# Side-chain replacements in a nanobody against a Reinekea orphan protein

The target was an orphan protein from Reinekea, possibly just one domain of it.

Target sequence: MNRIGLGSLIMTSVILCACASDPVMETADNETSTPQVPSVIFLQYLNQQAPILICNQDPQVACLNMPTSLCQASVQASAERCGPELLKAWPASFAENQANATRYAQEYRNCLLQDWVDEYGLQTARLEACGIQLPPSSESTP

Starting nanobody, numbered sequentially along the chain: QVQLVESGGGLVQPGRSLRLSCAASGYTVSEGYSAWYRQAPGKQRELVASITRRGTIDYADSVKGRFTISRDNGKNTVYLQMNSLKPEDTAVYYCNVNLGQYWGQGTQVTVSS

Predicted starting complex, target first:
Amino acid sequence: MNRIGLGSLIMTSVILCACASDPVMETADNETSTPQVPSVIFLQYLNQQAPILICNQDPQVACLNMPTSLCQASVQASAERCGPELLKAWPASFAENQANATRYAQEYRNCLLQDWVDEYGLQTARLEACGIQLPPSSESTP
Amino acid sequence: QVQLVESGGGLVQPGRSLRLSCAASGYTVSEGYSAWYRQAPGKQRELVASITRRGTIDYADSVKGRFTISRDNGKNTVYLQMNSLKPEDTAVYYCNVNLGQYWGQGTQVTVSS
Repeated sequence: MNRIGLGSLIMTSVILCACASDPVMETADNETSTPQVPSVIFLQYLNQQAPILICNQDPQVACLNMPTSLCQASVQASAERCGPELLKAWPASFAENQANATRYAQEYRNCLLQDWVDEYGLQTARLEACGIQLPPSSESTP
Repeated sequence: QVQLVESGGGLVQPGRSLRLSCAASGYTVSEGYSAWYRQAPGKQRELVASITRRGTIDYADSVKGRFTISRDNGKNTVYLQMNSLKPEDTAVYYCNVNLGQYWGQGTQVTVSS
């Protein structure tokens, strides 16, 4: 059982693990004993890493067969639309542990993919053919 | 199935204009992503301009202020207006729709004195 230390290694491993890895089951401490990560700092980290982690290192995204430069530009553009919405939904800070980093990295990834459906017209059937299931709370506006 | 037919390329002098057209069939350009790419000899294909389903437009820095992407939804056609052409704009220009899924055959643009 491999566990990654806190800090930048946790952030990197969590993004890779969020693709399809086994959950890391660790007894979570109360938040009073765990360092806090400001959500804006975690978002900045995700924005900086996401073009490579999503476009070069995510097998489900690779299945979409987008040119790499198109994927990276699309991630950057979608992240600009997603950032404000994610910060509204996220607490101001959260305990720095792998469960939280996995959760918020997955919410970030789902926002980018939903933006590709909404802004770029990517078909949900194309996502599903690559094993990508978006949360059922997608848009419902008539 | 999906067909993209590019036209409007040619040989022009520096400082002149060209308008490229990409007529689509089997894909509705207003409902998705459209882009123009170009590839010069010995170079990789690069993004020139794009327009999203919702109408968000992006340009490569090298063409900002000179090129304009647009679409005519009634004609199901995407355009690239290219003004103030330079020799470094010489390339084969490709239409792309649906985030890299469909590509046209390309149209040659040559800017030479």

All structures and outcomes were computed, so every statement about binding is a prediction and not a measurement.

## 1. T52→N, N96→Q and N98→F

This mutant ranked far lower than the starting nanobody, which remained the template, the best design so far. In that template, T52 in CDR2 hydrogen-bonded to target E119 and lay against target Y120. In CDR3, N96 only grazed target L70, while N98 hydrogen-bonded to target Q123 and, through its backbone, to target R126. The mutant had no reliable binding pose, and the loss could not be assigned to any one replacement.

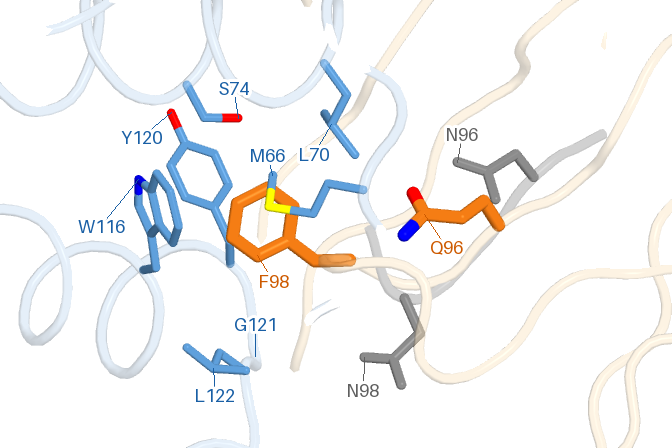
N98→F and N96→Q near target L70, W116, Y120 and L122, with old side chains gray, new ones orange and target residues blue. Here and below, any dashes link polar atoms that lie close in one sampled model; the description keeps to bonds found in a majority of the models.

## 2. G100→Y

The modelled interaction got much weaker with tyrosine at this CDR3 position. G100 had only brushed target P67 and L70, and the mutant could not be placed with confidence. The ring may have lacked room, or the loop may have needed a backbone shape that glycine allows.

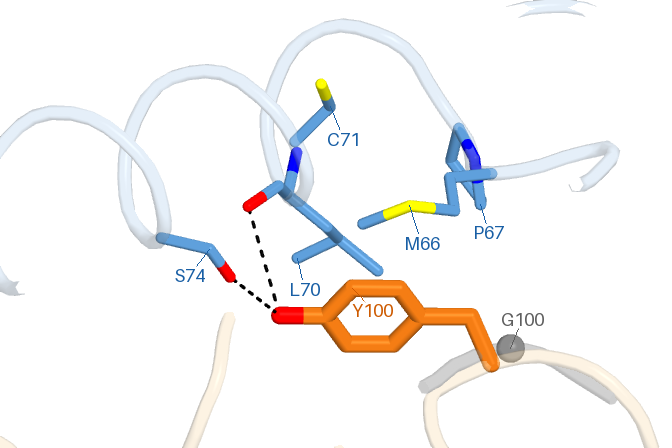
G100→Y beside target M66, P67 and L70.

## 3. T52→Y

On its own, T52→Y sent the design far down the ranking. Threonine had offered target E119 a hydroxyl on a short side chain while fitting against target Y120. Tyrosine carries its hydroxyl much farther out, so it probably could not reproduce that arrangement. No dependable pose emerged.

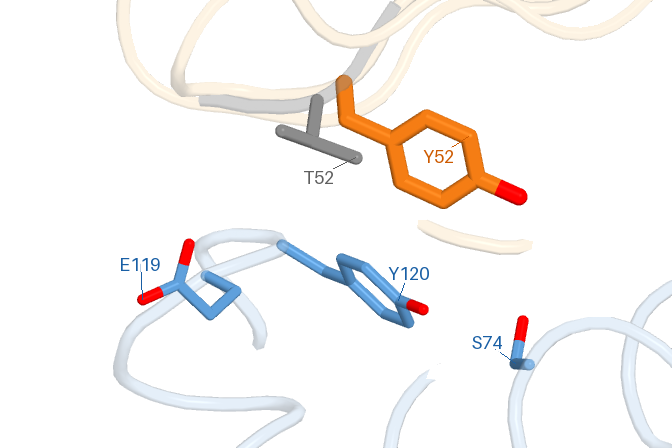
T52→Y with target S74, E119 and Y120.

## 4. E31→F, Y33→R and G100→Q

Together these replacements made the modelled interaction far weaker, and the pose became uncertain. E31 in CDR1 and G100 in CDR3 had made only marginal contact. Y33 in CDR1 had rested against target L70 and Y120 and shared a backbone hydrogen bond with the latter. A charged arginine may have suited that greasy surface poorly, though either of the other replacements could have been responsible.

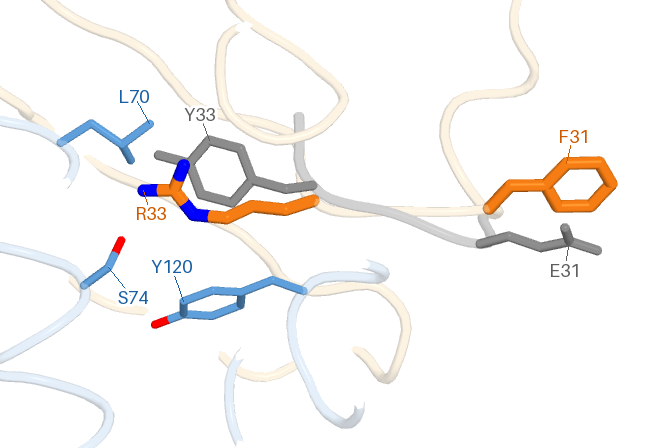
Y33→R and E31→F, shown with target L70, S74 and Y120.

## 5. T56→S and N98→Y

The pair ranked far below the template and gave no trustworthy pose. T56 in CDR2 had hydrogen-bonded to target E119, which serine could in principle also do. Tyrosine was the more drastic change, putting a large ring where N98 had bonded to target Q123 and R126. That made it the likelier cause, although it was not tested alone.

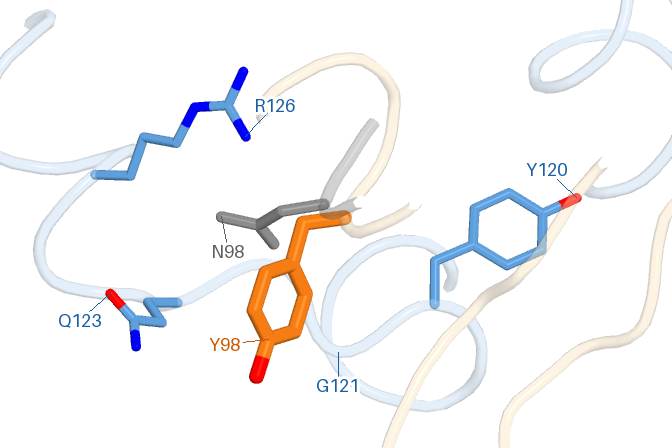
N98→Y near target Y120, G121, Q123 and R126.

## 6. R53→N and N98→K

A much weaker modelled interaction followed these replacements. R53 in CDR2 had hydrogen-bonded to the backbone of target D118, paired backbone to backbone with target E119, and leaned on target Y120 and G121. Asparagine may have been too short for that role, while K98 may have brought a positive charge too near target R126. Without a credible pose, neither idea could be checked.

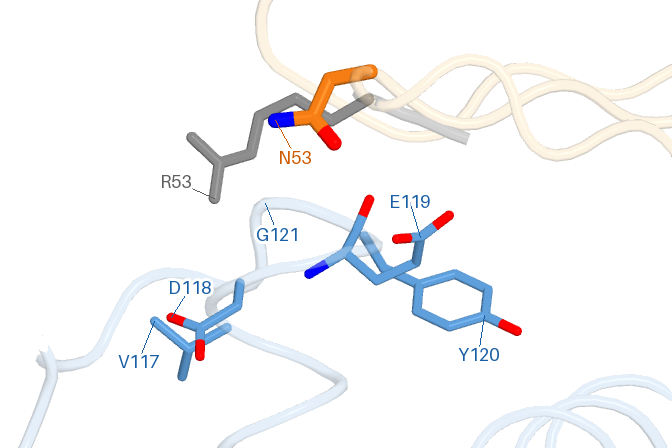
R53→N near target D118, E119 and Y120, with the mutant laid onto the template's pose.

## 7. L99→E

Glutamate at this CDR3 position ranked far lower than leucine. L99 had nestled among target M66, L70, Y120 and L122, a largely hydrophobic pocket. Burying a carboxylate there would mean stripping away its water with little in return, which probably explains why the mutant found no convincing pose.

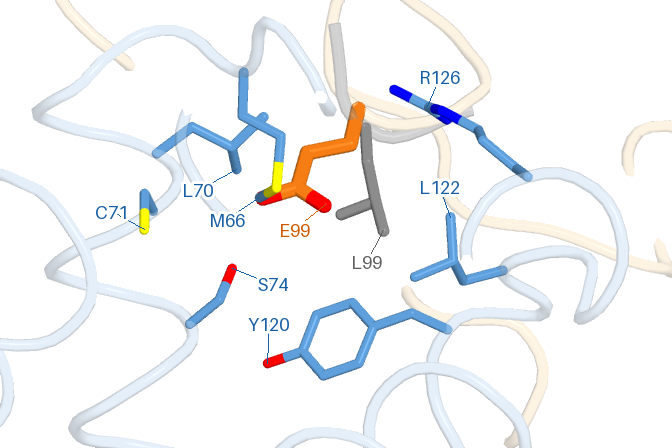
L99→E among target M66, L70, Y120 and L122, with the mutant laid onto the template's pose.

## 8. E31→I and L99→E

The modelled interaction was far weaker for this mutant, and its placement was unreliable. E31 had merely skimmed target G121, and putting isoleucine there did not offset the charge introduced at 99. L99→E had caused a large drop alone, so it was enough to account for this one.

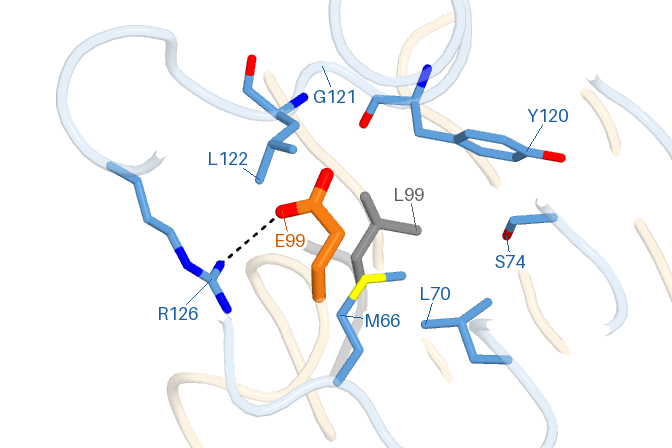
L99→E with target M66, L70, Y120, L122 and R126.

## 9. L99→F

With phenylalanine at 99, the modelled interaction got stronger, and this mutant became the template. F99 kept leucine's contacts with target M66, L70, Y120 and L122 and also reached target S74 and W116. Its backbone gained a hydrogen bond to target R126. The pocket evidently had room to spare, and a larger nonpolar side chain seemed to fill it better, consistent with the poor showing of glutamate.

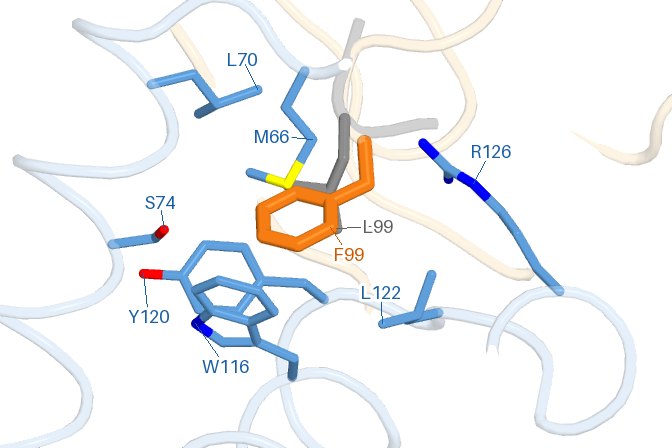
L99→F surrounded by target M66, L70, S74, W116, Y120 and L122.

## 10. R54→F

This CDR2 replacement ranked far lower than the F99 template, with no well-defined pose. R54 had lain along target D118 and E119 and hydrogen-bonded to the backbone of D118. Phenylalanine has neither a positive charge nor a side-chain donor, and in this particular template nothing appeared to compensate for their loss.

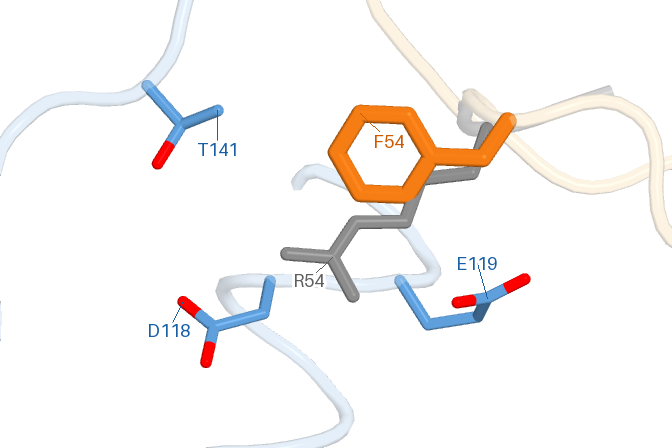
R54→F near target D118 and E119.

## 11. G32→Y and N98→Q

Making both replacements left the modelled interaction much weaker and the pose unresolved. G32 in CDR1 had sat at the edge of target Y120 and G121, where a ring might have been crowded. Glutamine kept the amide of N98 but lengthened its reach, possibly upsetting the bond to target Q123. Their separate effects remained unknown.

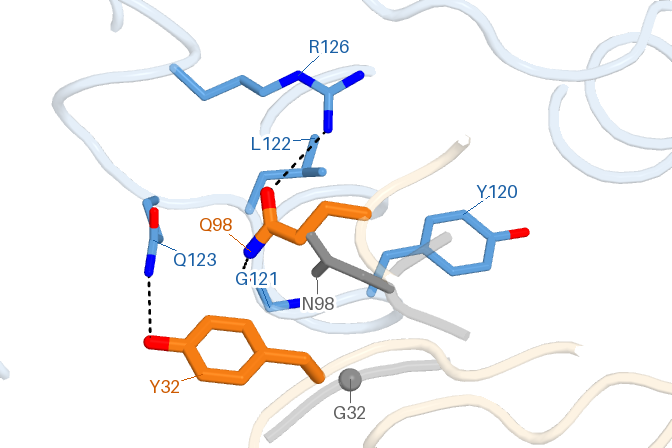
N98→Q and G32→Y with target Y120, G121, Q123 and R126.

## 12. E31→R

Reversing the charge at 31 lowered the ranking. E31 had been in faint contact with target Y120 and G121, and R31 stayed in faint contact with G121 only. So small a difference did not explain the drop.

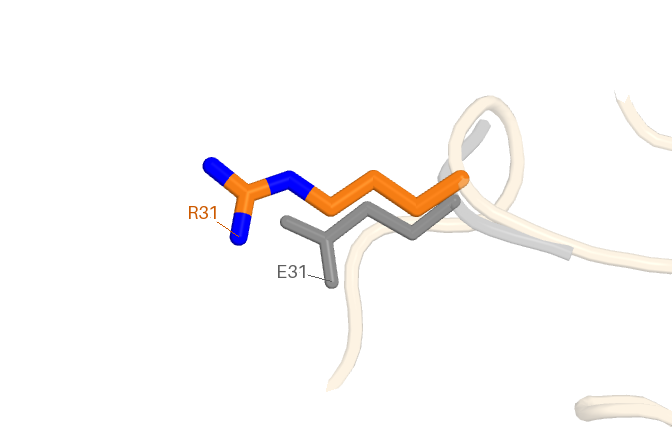
E31→R, with no target residue close enough to be drawn.

## 13. E31→N and N98→D

This mutant ranked below the template. N31 made the same glancing contacts as glutamate had. D98 kept the backbone hydrogen bond to target R126 but lost the bond to target Q123, and formed no salt bridge with the arginine. The missing bond may have contributed, but so may the change at 31.

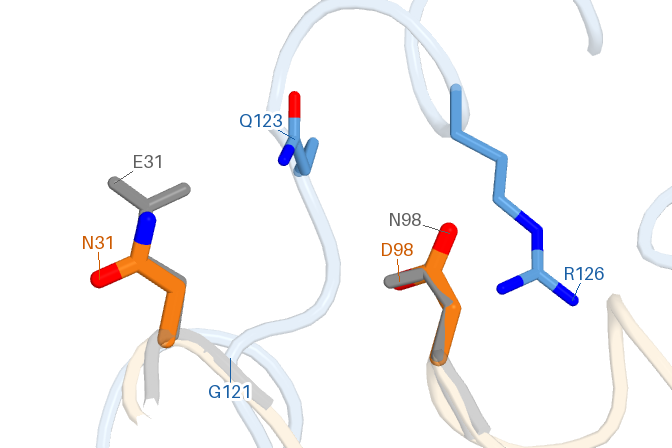
N98→D and E31→N, shown with target G121, Q123 and R126.

## 14. E31→Y

The modelled interaction got weaker with tyrosine at 31. Like arginine, it only brushed target G121 and lost the light touch on target Y120. The ring found no surface to settle on, and the contacts offered no clear reason for the decline.

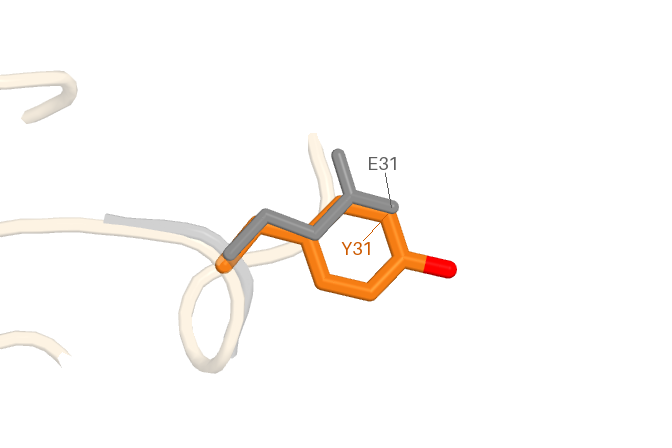
E31→Y, with no target residue near enough to appear.

## 15. T56→R and D58→N

These CDR2 replacements ranked higher, and both were carried into the new template. Where T56 had hydrogen-bonded to target E119, R56 lay against it and formed a salt bridge, despite coming close to the like charge of target R81. Position 58 had no stable target contact before or after, and binder R53 lost its contact with target Y120.

The salt bridge was a plausible source of the gain. However, removing the negative charge at 58 could also have helped near this acidic part of the target, and the two were not separated.

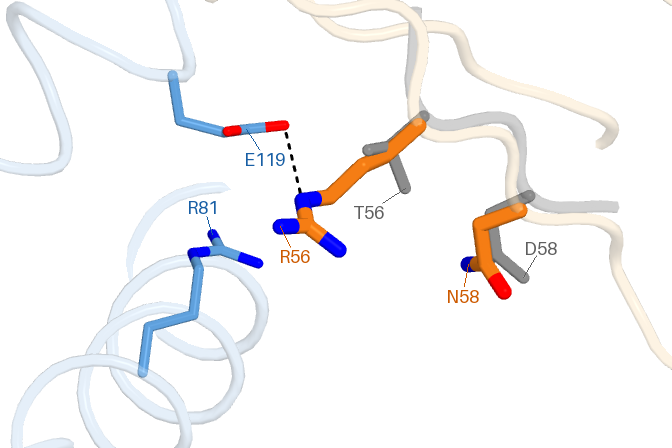
T56→R and D58→N with target R81 and E119.

## 16. E31→R, Y33→V and R54→F

The modelled interaction got stronger with this trio, which became the template. R31 remained peripheral, next to target G121. V33 kept the contact and backbone hydrogen bond with target Y120 but gave up target L70. F54 rested on target E119 and no longer bonded to target D118.

Contacts shifted elsewhere too. Binder A35 met target L70, and framework Y37 met target P67 and hydrogen-bonded to target S69. Binder R56 lost its salt bridge with target E119, and binder Q101 left target R126.

E31→R and R54→F had each ranked lower alone on the previous template, so context mattered. The smaller V33 may have let the framework settle closer, and R56 may have made the charge at 54 dispensable, but no mutant isolated either effect.

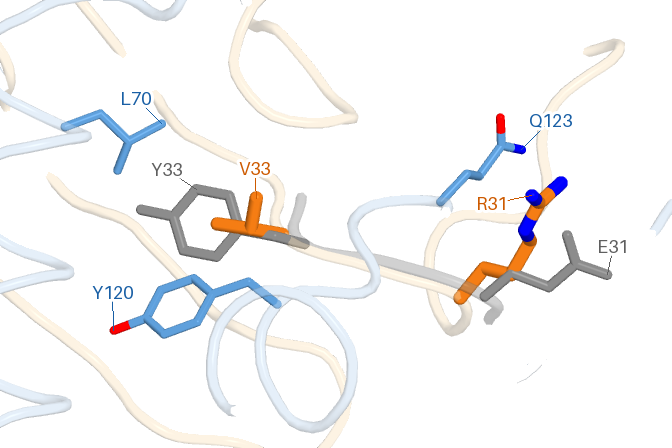
Y33→V and E31→R with target L70, Y120 and Q123.

## 17. R56→M

Methionine at 56 ranked lower, so arginine stayed. In this template, R56 lay against target A77, E119 and Y120, hydrogen-bonded to target S78 and Y120, and formed a salt bridge with target D115. M56 preserved the packing but none of the polar bonds. Those bonds were apparently worth more than any relief from repulsion by target R81.

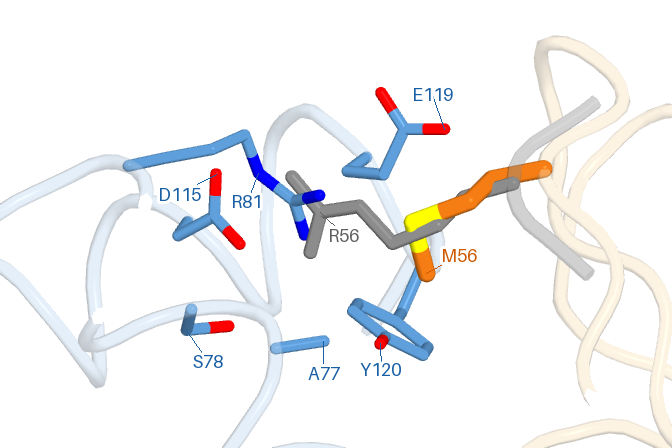
R56→M among target A77, S78, R81, D115, E119 and Y120.

## The best design and what the predictions favored

The best design was mutant 16, which carried E31→R, Y33→V, R54→F, T56→R, D58→N and L99→F. It ranked far higher than the starting nanobody and had a confidently predicted interface.

Final sequence: QVQLVESGGGLVQPGRSLRLSCAASGYTVSRGVSAWYRQAPGKQRELVASITRFGRINYADSVKGRFTISRDNGKNTVYLQMNSLKPEDTAVYYCNVNFGQYWGQGTQVTVSS

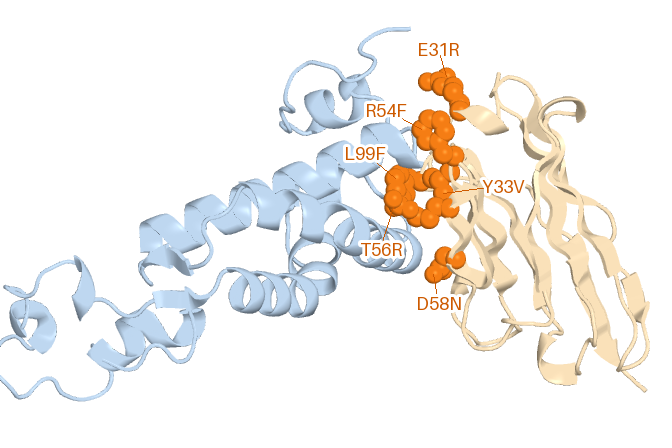
The final complex, with the target pale blue, the binder pale orange and side chains that differ from the start as orange spheres.

The predictions favored a large nonpolar side chain at binder position 99, filling the pocket of target M66, L70, S74, W116, Y120 and L122. Beside it, binder A35, Y37, L47 and W103 covered the target's P67, S69 and L70 patch, while the compact V33 held the backbone bond to target Y120.

Along the acidic helix spanning target D115 to E119, the predictions favored hydrogen-bond donors in CDR2. That meant a short hydroxyl at 52 for target E119, arginine at 53 for the backbone of target D118, and arginine at 56 for target D115 and S78. Position 98 stayed asparagine, with its backbone bonded to target R126, although its replacements were never tested alone.

The changes to avoid were a negative charge at 99, tyrosine at 52 or 100, and methionine in place of R56. Single replacements at the peripheral position 31 also ranked lower. R31 and F54 were favored only as part of a combination with V33, on a template that already carried R56 and N58.